User: The target is a putative nucleotidyltransferase from Thermodesulfovibrio: MPEISKNQKNQIIHLLKTLLHNEEKVVFAYLYGSFIEQTFFNDIDIAIYCSEIESVFNFQADMKIKISNELINAGIDIAPDYIDLRVINNAPYDFLIEVLDRGVLIVDKNPELRTNLIEKVSLNYRINQIVLNEFYR

The starting minibinder is: SSEELAEERERLTRRLFALVRKMNKLAKIYEENGGLTPDEREEFLALWKAYEETKKELRAVVAQ

Computed backbone of the complex, before any changes:
Amino acid sequence: MPEISKNQKNQIIHLLKTLLHNEEKVVFAYLYGSFIEQTFFNDIDIAIYCSEIESVFNFQADMKIKISNELINAGIDIAPDYIDLRVINNAPYDFLIEVLDRGVLIVDKNPELRTNLIEKVSLNYRINQIVLNEFYR
Amino acid sequence: SSEELAEERERLTRRLFALVRKMNKLAKIYEENGGLTPDEREEFLALWKAYEETKKELRAVVAQ
Repeated sequence: MPEISKNQKNQIIHLLKTLLHNEEKVVFAYLYGSFIEQTFFNDIDIAIYCSEIESVFNFQADMKIKISNELINAGIDIAPDYIDLRVINNAPYDFLIEVLDRGVLIVDKNPELRTNLIEKVSLNYRINQIVLNEFYR
Repeated sequence: SSEELAEERERLTRRLFALVRKMNKLAKIYEENGGLTPDEREEFLALWKAYEETKKELRAVVAQ
């Protein structure tokens, strides 16, 4: 990863918000991982929840290239290889919790859908079993 | 405002996950010890009630 100043990091966040908001298929999106949590980071980690798409692999590849091009045009030289963009519609709950809890929301076109997902993943099996075993048995 | 509602949604979401993390800590104790002490049971119940209340508040803000 090239060295990125604090001002460039904020510029990246603003560019991502605009670009992802304008993507028809993007319903909501988060930044997560070292990009949000650390001064020095290896990747820009982006989680997106999408409406129906034909190919997750192709959509992710196309979006990485599109983001890289916009960043380069803005004077921030980041190749697509440094962009870790993931469609999270079918991600494991452990990963979803990491994103939804610790991530930074940058796009939200459907707060009801996102809230339903938050409630679903926050209510995990382990907690439910204790509630049932200790308070209803 | 729209911005105020979005901020409130995020505040409630963070609170929801903080409650889940506290309950998971007690769940690990439960698994290790084969149960909770009376004080730990009381704490878990309070966290569960706060979780359900926070979920209800979040739904109300989203419905606006």

Advisor: All structures and binding changes here are computed by a model, not measured.

User: What does R21→Y/Y51→W do to the binder?

Advisor: It is predicted to weaken binding. Position 21 loses its salt bridge to target D101, while W51 lies against target S122 and L123 without tyrosine's hydrogen bond to S122. Either loss could be responsible.

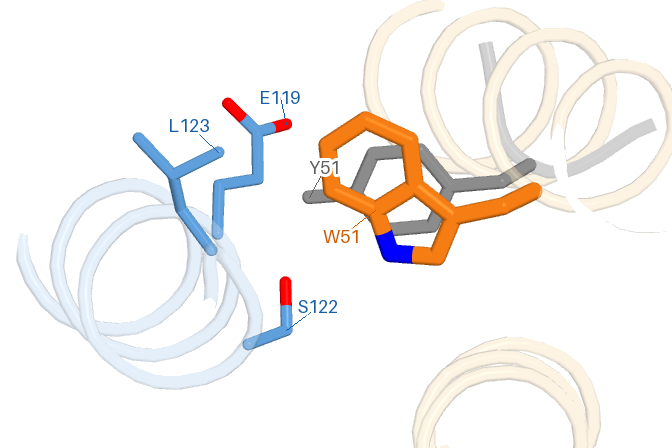
Y51→W beside target E119, S122 and L123, with the old side chain gray, the new one orange and the target blue. The close-ups each come from a single predicted structure, whose polar contacts are dashed; the text counts only contacts that most of the models share.

User: And V62→Q, near the end of helix 2?

Advisor: Predicted binding weakens. Glutamine still touches target P111 and E112, but replaces valine's packing on T115 with a hydrogen bond. This spot may prefer a compact, nonpolar group.

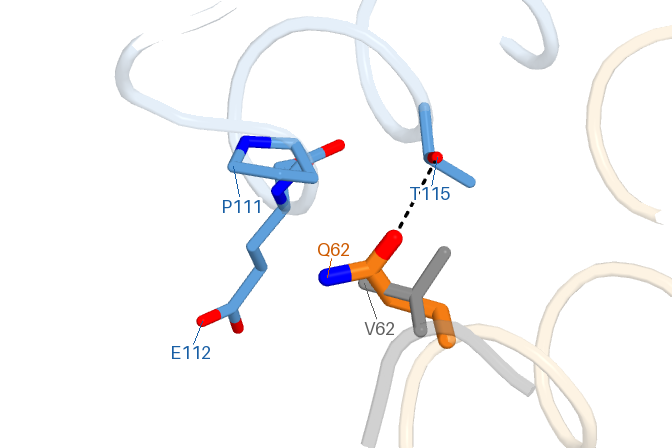
V62→Q with target P111, E112 and T115.

User: What about L16→E/E31→Q in helix 1?

Advisor: The pair is predicted to weaken binding sharply, and no reliable complex emerges. L16 only grazes target I118 and S122, but a charge there might disturb the binder's own packing. Neutral glutamine also cannot keep E31's salt bridge to target R126.

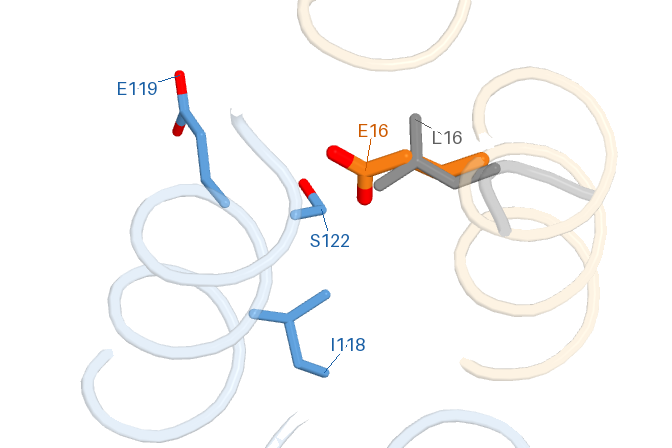
L16→E near target I118, E119 and S122.

User: How does N24→V/R41→A fare?

Advisor: Predicted binding is essentially unchanged. V24 stays against target I127 without asparagine's hydrogen bond to N124, and A41 gives up arginine's salt bridge and backbone hydrogen bond to target E134. Those bonds may be dispensable, or offset by new packing from binder F44 and Y51. The starting design remains the current lead.

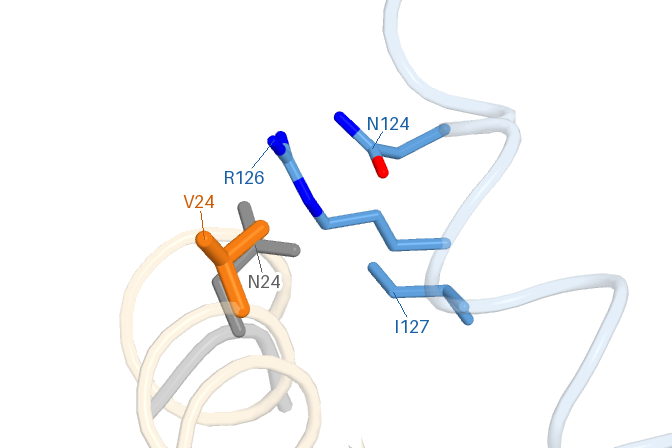
N24→V with target N124, R126 and I127.

User: What happens with F17→L/K28→Y?

Advisor: The model predicts much weaker binding and cannot place the binder with confidence. F17 covers target I97, L100, D101, I118 and S122, whereas K28 just brushes target R126. That makes position 17 the likelier cause, though this variant cannot separate them.

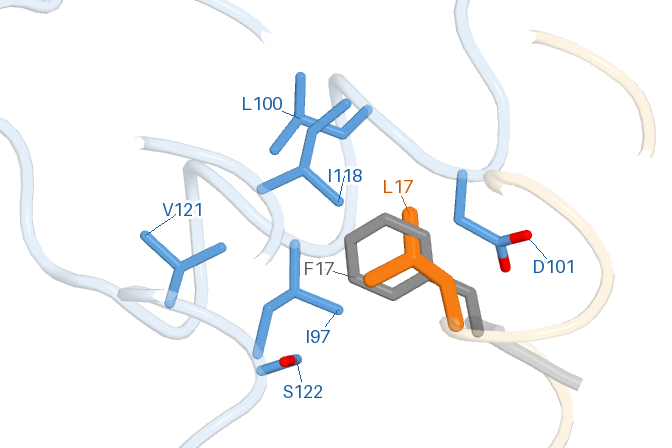
F17→L among target I97, L100, D101, I118, V121 and S122.

User: What if V62→W is made alone?

Advisor: It is predicted to weaken binding greatly, leaving no trustworthy pose. Tryptophan is probably too bulky for valine's place against target P111, E112 and T115.

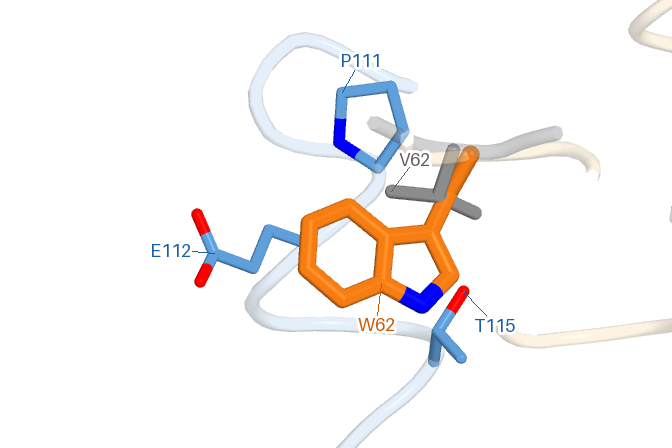
V62→W beside target P111, E112 and T115.

User: And R21→I/Y30→D?

Advisor: Expected binding falls steeply, and the binder's position becomes uncertain. Isoleucine cannot form R21's salt bridge to target D101. Binder Y30 rests on target I130 and hydrogen-bonds to E134, so aspartate removes a ring and could bring two negative charges together.

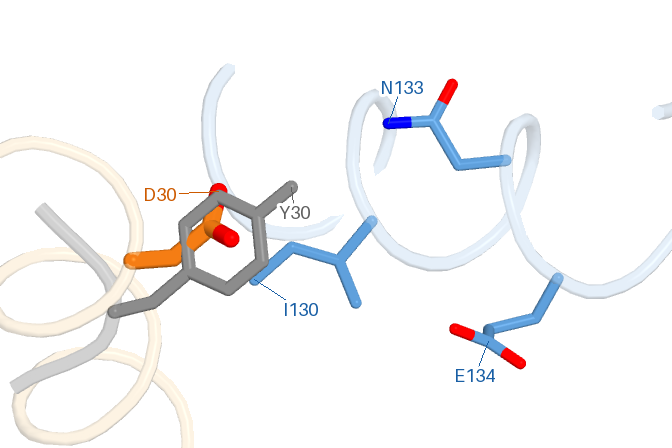
Binder Y30→D with target I130, N133 and E134.

User: What does F17→L/V62→K do?

Advisor: This variant is predicted to weaken binding, with no dependable structure to inspect. It alters both the ring on the target's I97/L100 patch and the valine on target P111. Both leucine variants at 17 fare poorly, but neither isolates that edit.

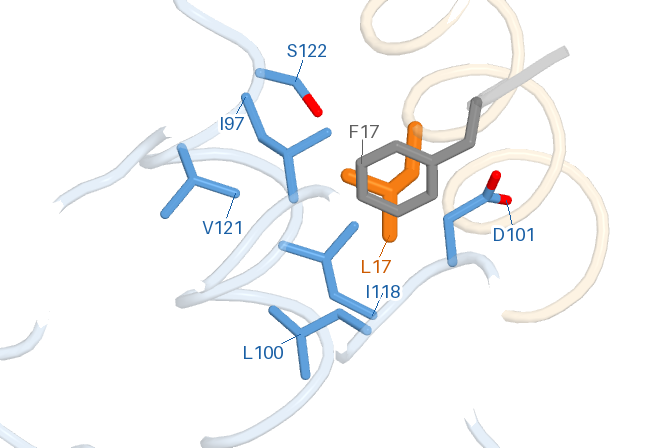
F17→L against target I97, L100, D101, I118, V121 and S122.

User: How about E10→M, early in helix 1?

Advisor: A large loss of binding is predicted, and the pose is unresolved. E10 lies against target L105 and forms a salt bridge with R114. Methionine could supply packing but no charge, which suggests that the charge matters.

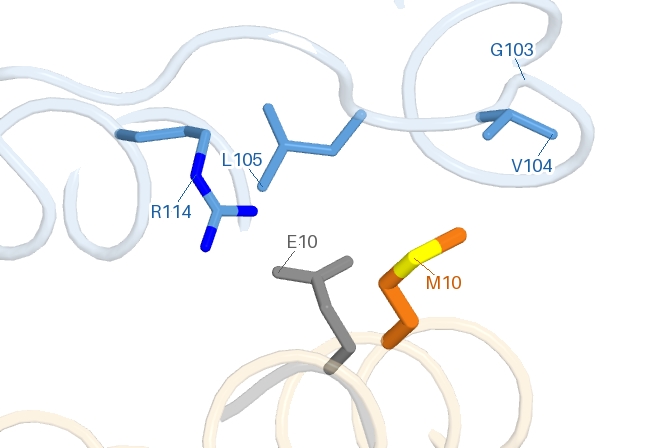
E10→M near target G103, V104, L105 and R114.

User: And F17→Q by itself?

Advisor: It is predicted to weaken binding severely, without a convincing pose. A polar amide is probably a poor cover for target I97, L100 and I118, the nonpolar residues under the phenylalanine.

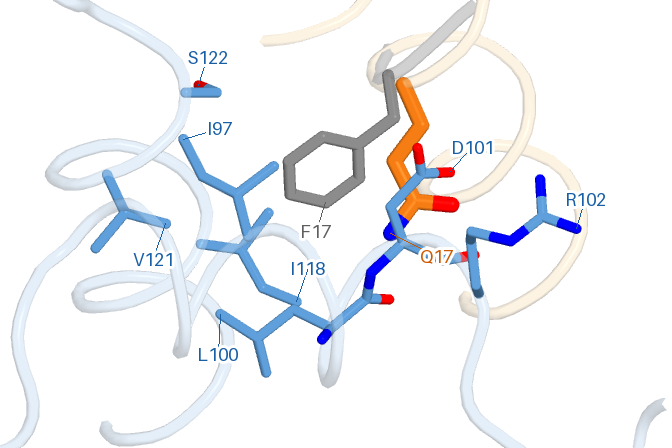
F17→Q laid onto the earlier design's pose, with target I97, L100, D101, I118 and S122.

User: What comes of Y30→L/Y51→F?

Advisor: Binding is predicted to weaken. Binder L30 keeps target I130 but loses E134, and F51 touches target S122 without hydrogen-bonding to it. Both hydroxyls disappear together, so their separate worth is unclear.

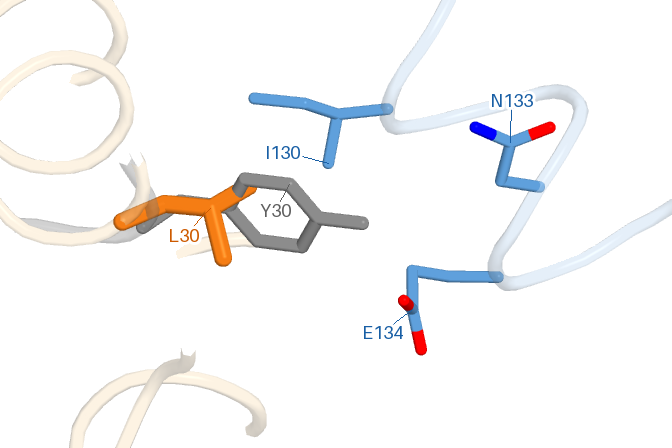
Binder Y30→L beside target I130, N133 and E134.

User: What about Y51→M alone?

Advisor: That edit is predicted to weaken binding. Tyrosine's hydrogen bond to target S122 goes, and methionine finds no lasting contact, although binder L16 and F44 gain some packing. A rigid ring may reach this surface better than a flexible chain.

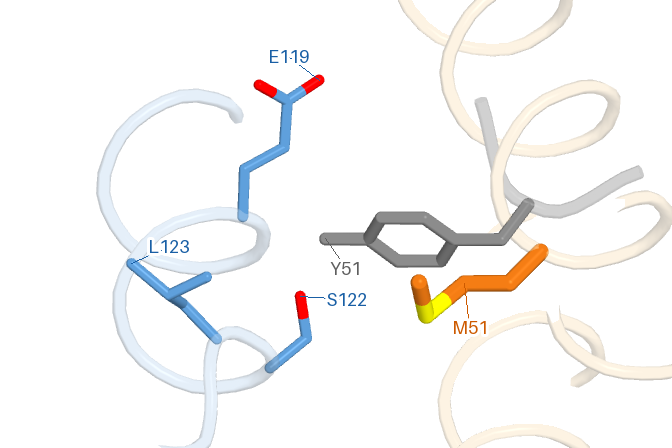
Y51→M with target E119, S122 and L123.

User: And F17→Y/W48→I?

Advisor: Predicted binding is far weaker, and the model settles on no clear arrangement. Tyrosine adds a hydroxyl at the largely nonpolar patch around target L100, while isoleucine replaces the broad ring lying on target L123, I127 and V131. Either could be costly.

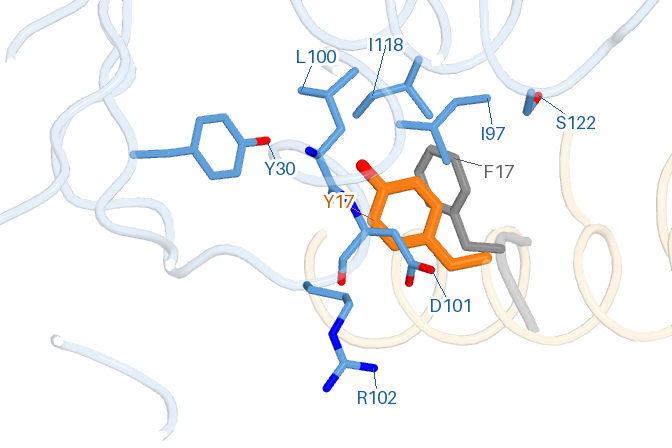
F17→Y laid onto the earlier design's pose, with target residues including I97, L100, D101 and I118.

User: What does N24→L do?

Advisor: It is predicted to strengthen binding, and becomes the current lead. Leucine gives up the hydrogen bond to target N124 but stays on I127, whose nonpolar side chain plausibly suits it better than an amide. Binder L16, F44 and Y51 gain packing while A27, E31 and W48 lose some, so the benefit may partly reflect a shifted fit.

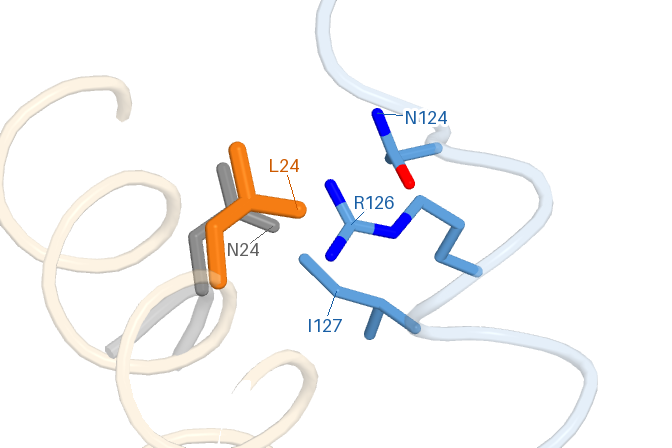
N24→L with target N124, R126 and I127.

User: On that lead, how does W48→Y/Y51→I fare?

Advisor: The pair is predicted to weaken binding considerably. Y48 keeps target V131 but loses I127, and I51 has no steady contact where tyrosine packed against and hydrogen-bonded to target S122. As with methionine, losing the ring at 51 may be the problem.

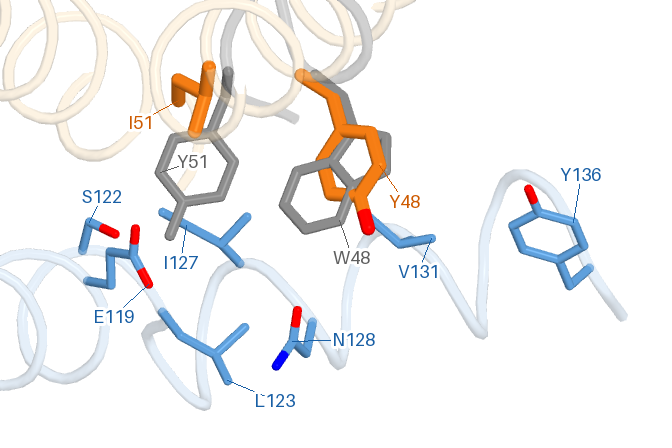
W48→Y/Y51→I with target residues including S122, L123, I127 and V131.

User: And R14→K/K55→M?

Advisor: Predicted binding strengthens, so both edits join N24→L in the current lead. Binder R14 has no stable target contact, but K14 hydrogen-bonds to the backbone of target L100, D101 and G103, where carbonyl oxygens would suit its positive tip. M55 packs against target E119 as lysine did. The new bonds are the more visible explanation, though neither edit is tested alone.

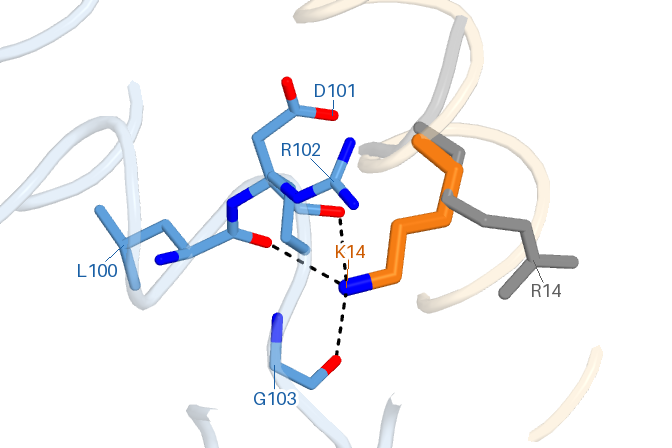
R14→K beside target L100, D101, R102 and G103.

User: What about L24→F/Y51→F?

Advisor: The prediction shows no real change in binding, so the current lead stays. F24 adds target I97 to leucine's contacts with N124 and I127. F51 still lies on target S122 and L123 but lacks the hydrogen bond, and binder F17, F44 and V62 lose some packing. Gains and losses may cancel.

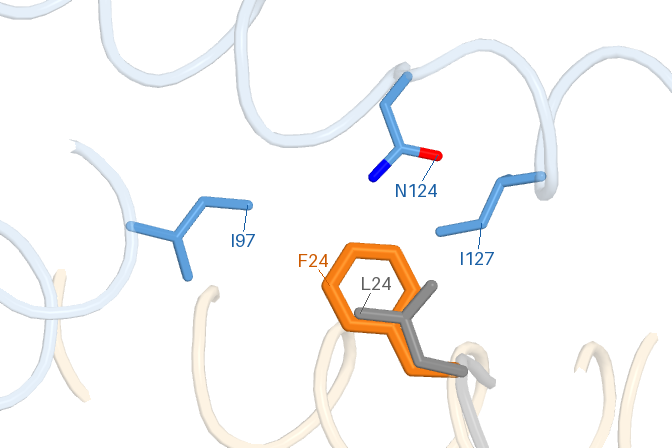
L24→F with target I97, N124 and I127.

User: What happens with F17→M/W48→F?

Advisor: This variant is predicted to strengthen binding greatly, and becomes the current lead. M17 keeps target I97, L100 and D101 but leaves I118 and S122; F48 keeps target V131 and F135 but leaves L123 and I127. These shrinking contacts do not explain the gain. Smaller nonpolar side chains, including an unbranched, flexible methionine, may let the helices settle differently: binder E10 now hydrogen-bonds to the target's Y30, and binder L24 reaches target Y93. Neither edit can be credited alone.

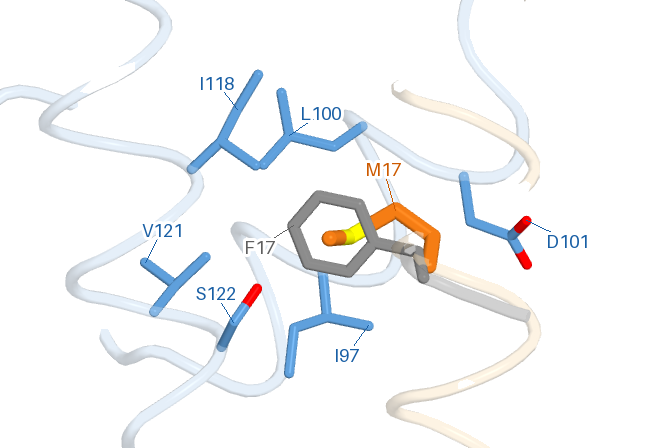
F17→M among target I97, L100, D101, I118, V121 and S122.

User: And M23→Y/F44→L?

Advisor: Binding is predicted to weaken markedly. Y23 adds target V131 to methionine's contact with I127, but L44 leaves target I130 and V131 and touches E134 instead. Losing the ring from that nonpolar surface, or crowding by tyrosine, could explain the drop.

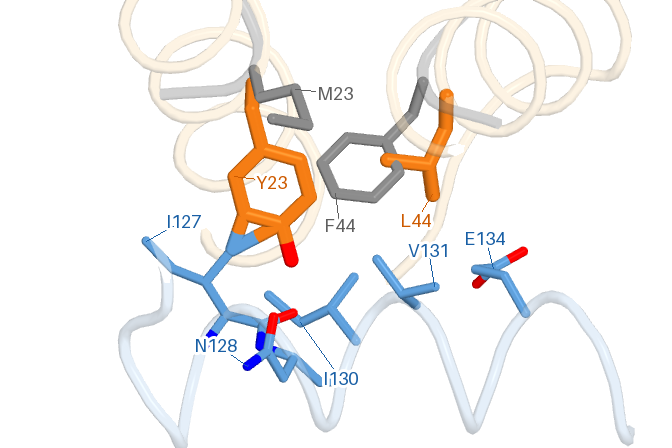
M23→Y/F44→L with target I127, N128, I130, V131 and E134.

User: Which design is best overall?

Advisor: The one carrying R14→K/F17→M/N24→L/W48→F/K55→M, with a confidently modelled interface and far stronger predicted binding than the start: SSEELAEERERLTKRLMALVRKMLKLAKIYEENGGLTPDEREEFLALFKAYEETMKELRAVVAQ

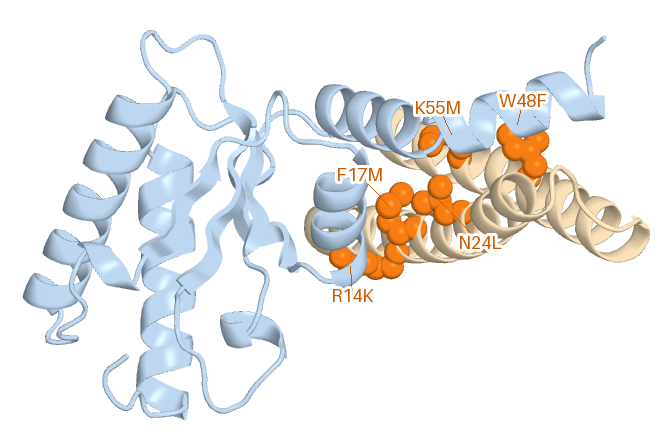
The final complex, with the target pale blue, the binder pale orange and the changed side chains as orange spheres.

User: What does this target want from a binder?

Advisor: The predictions favor nonpolar packing supported by well-placed charges. On helix 1, that means methionine at 17 against target I97 and L100, seen together with F48, and leucine at 24 against target I127. Binder E10 pairs with target R114, and K14 reaches the backbone around target D101. Binder R21, Y30 and E31 also appear worth keeping, though they change only in paired edits.

On helix 2, the predictions favor phenylalanines at 44 and 48 over target I130, V131 and F135, tyrosine or possibly phenylalanine at 51 beside target S122 and L123, and compact valine at 62 against target P111. M55 fits beside target E119, but its own contribution is unknown.

They disfavor removing the charge at 10, glutamine at 17, losing the ring at 51, and bulky or polar residues at 62. More contacts alone do not ensure stronger predicted binding.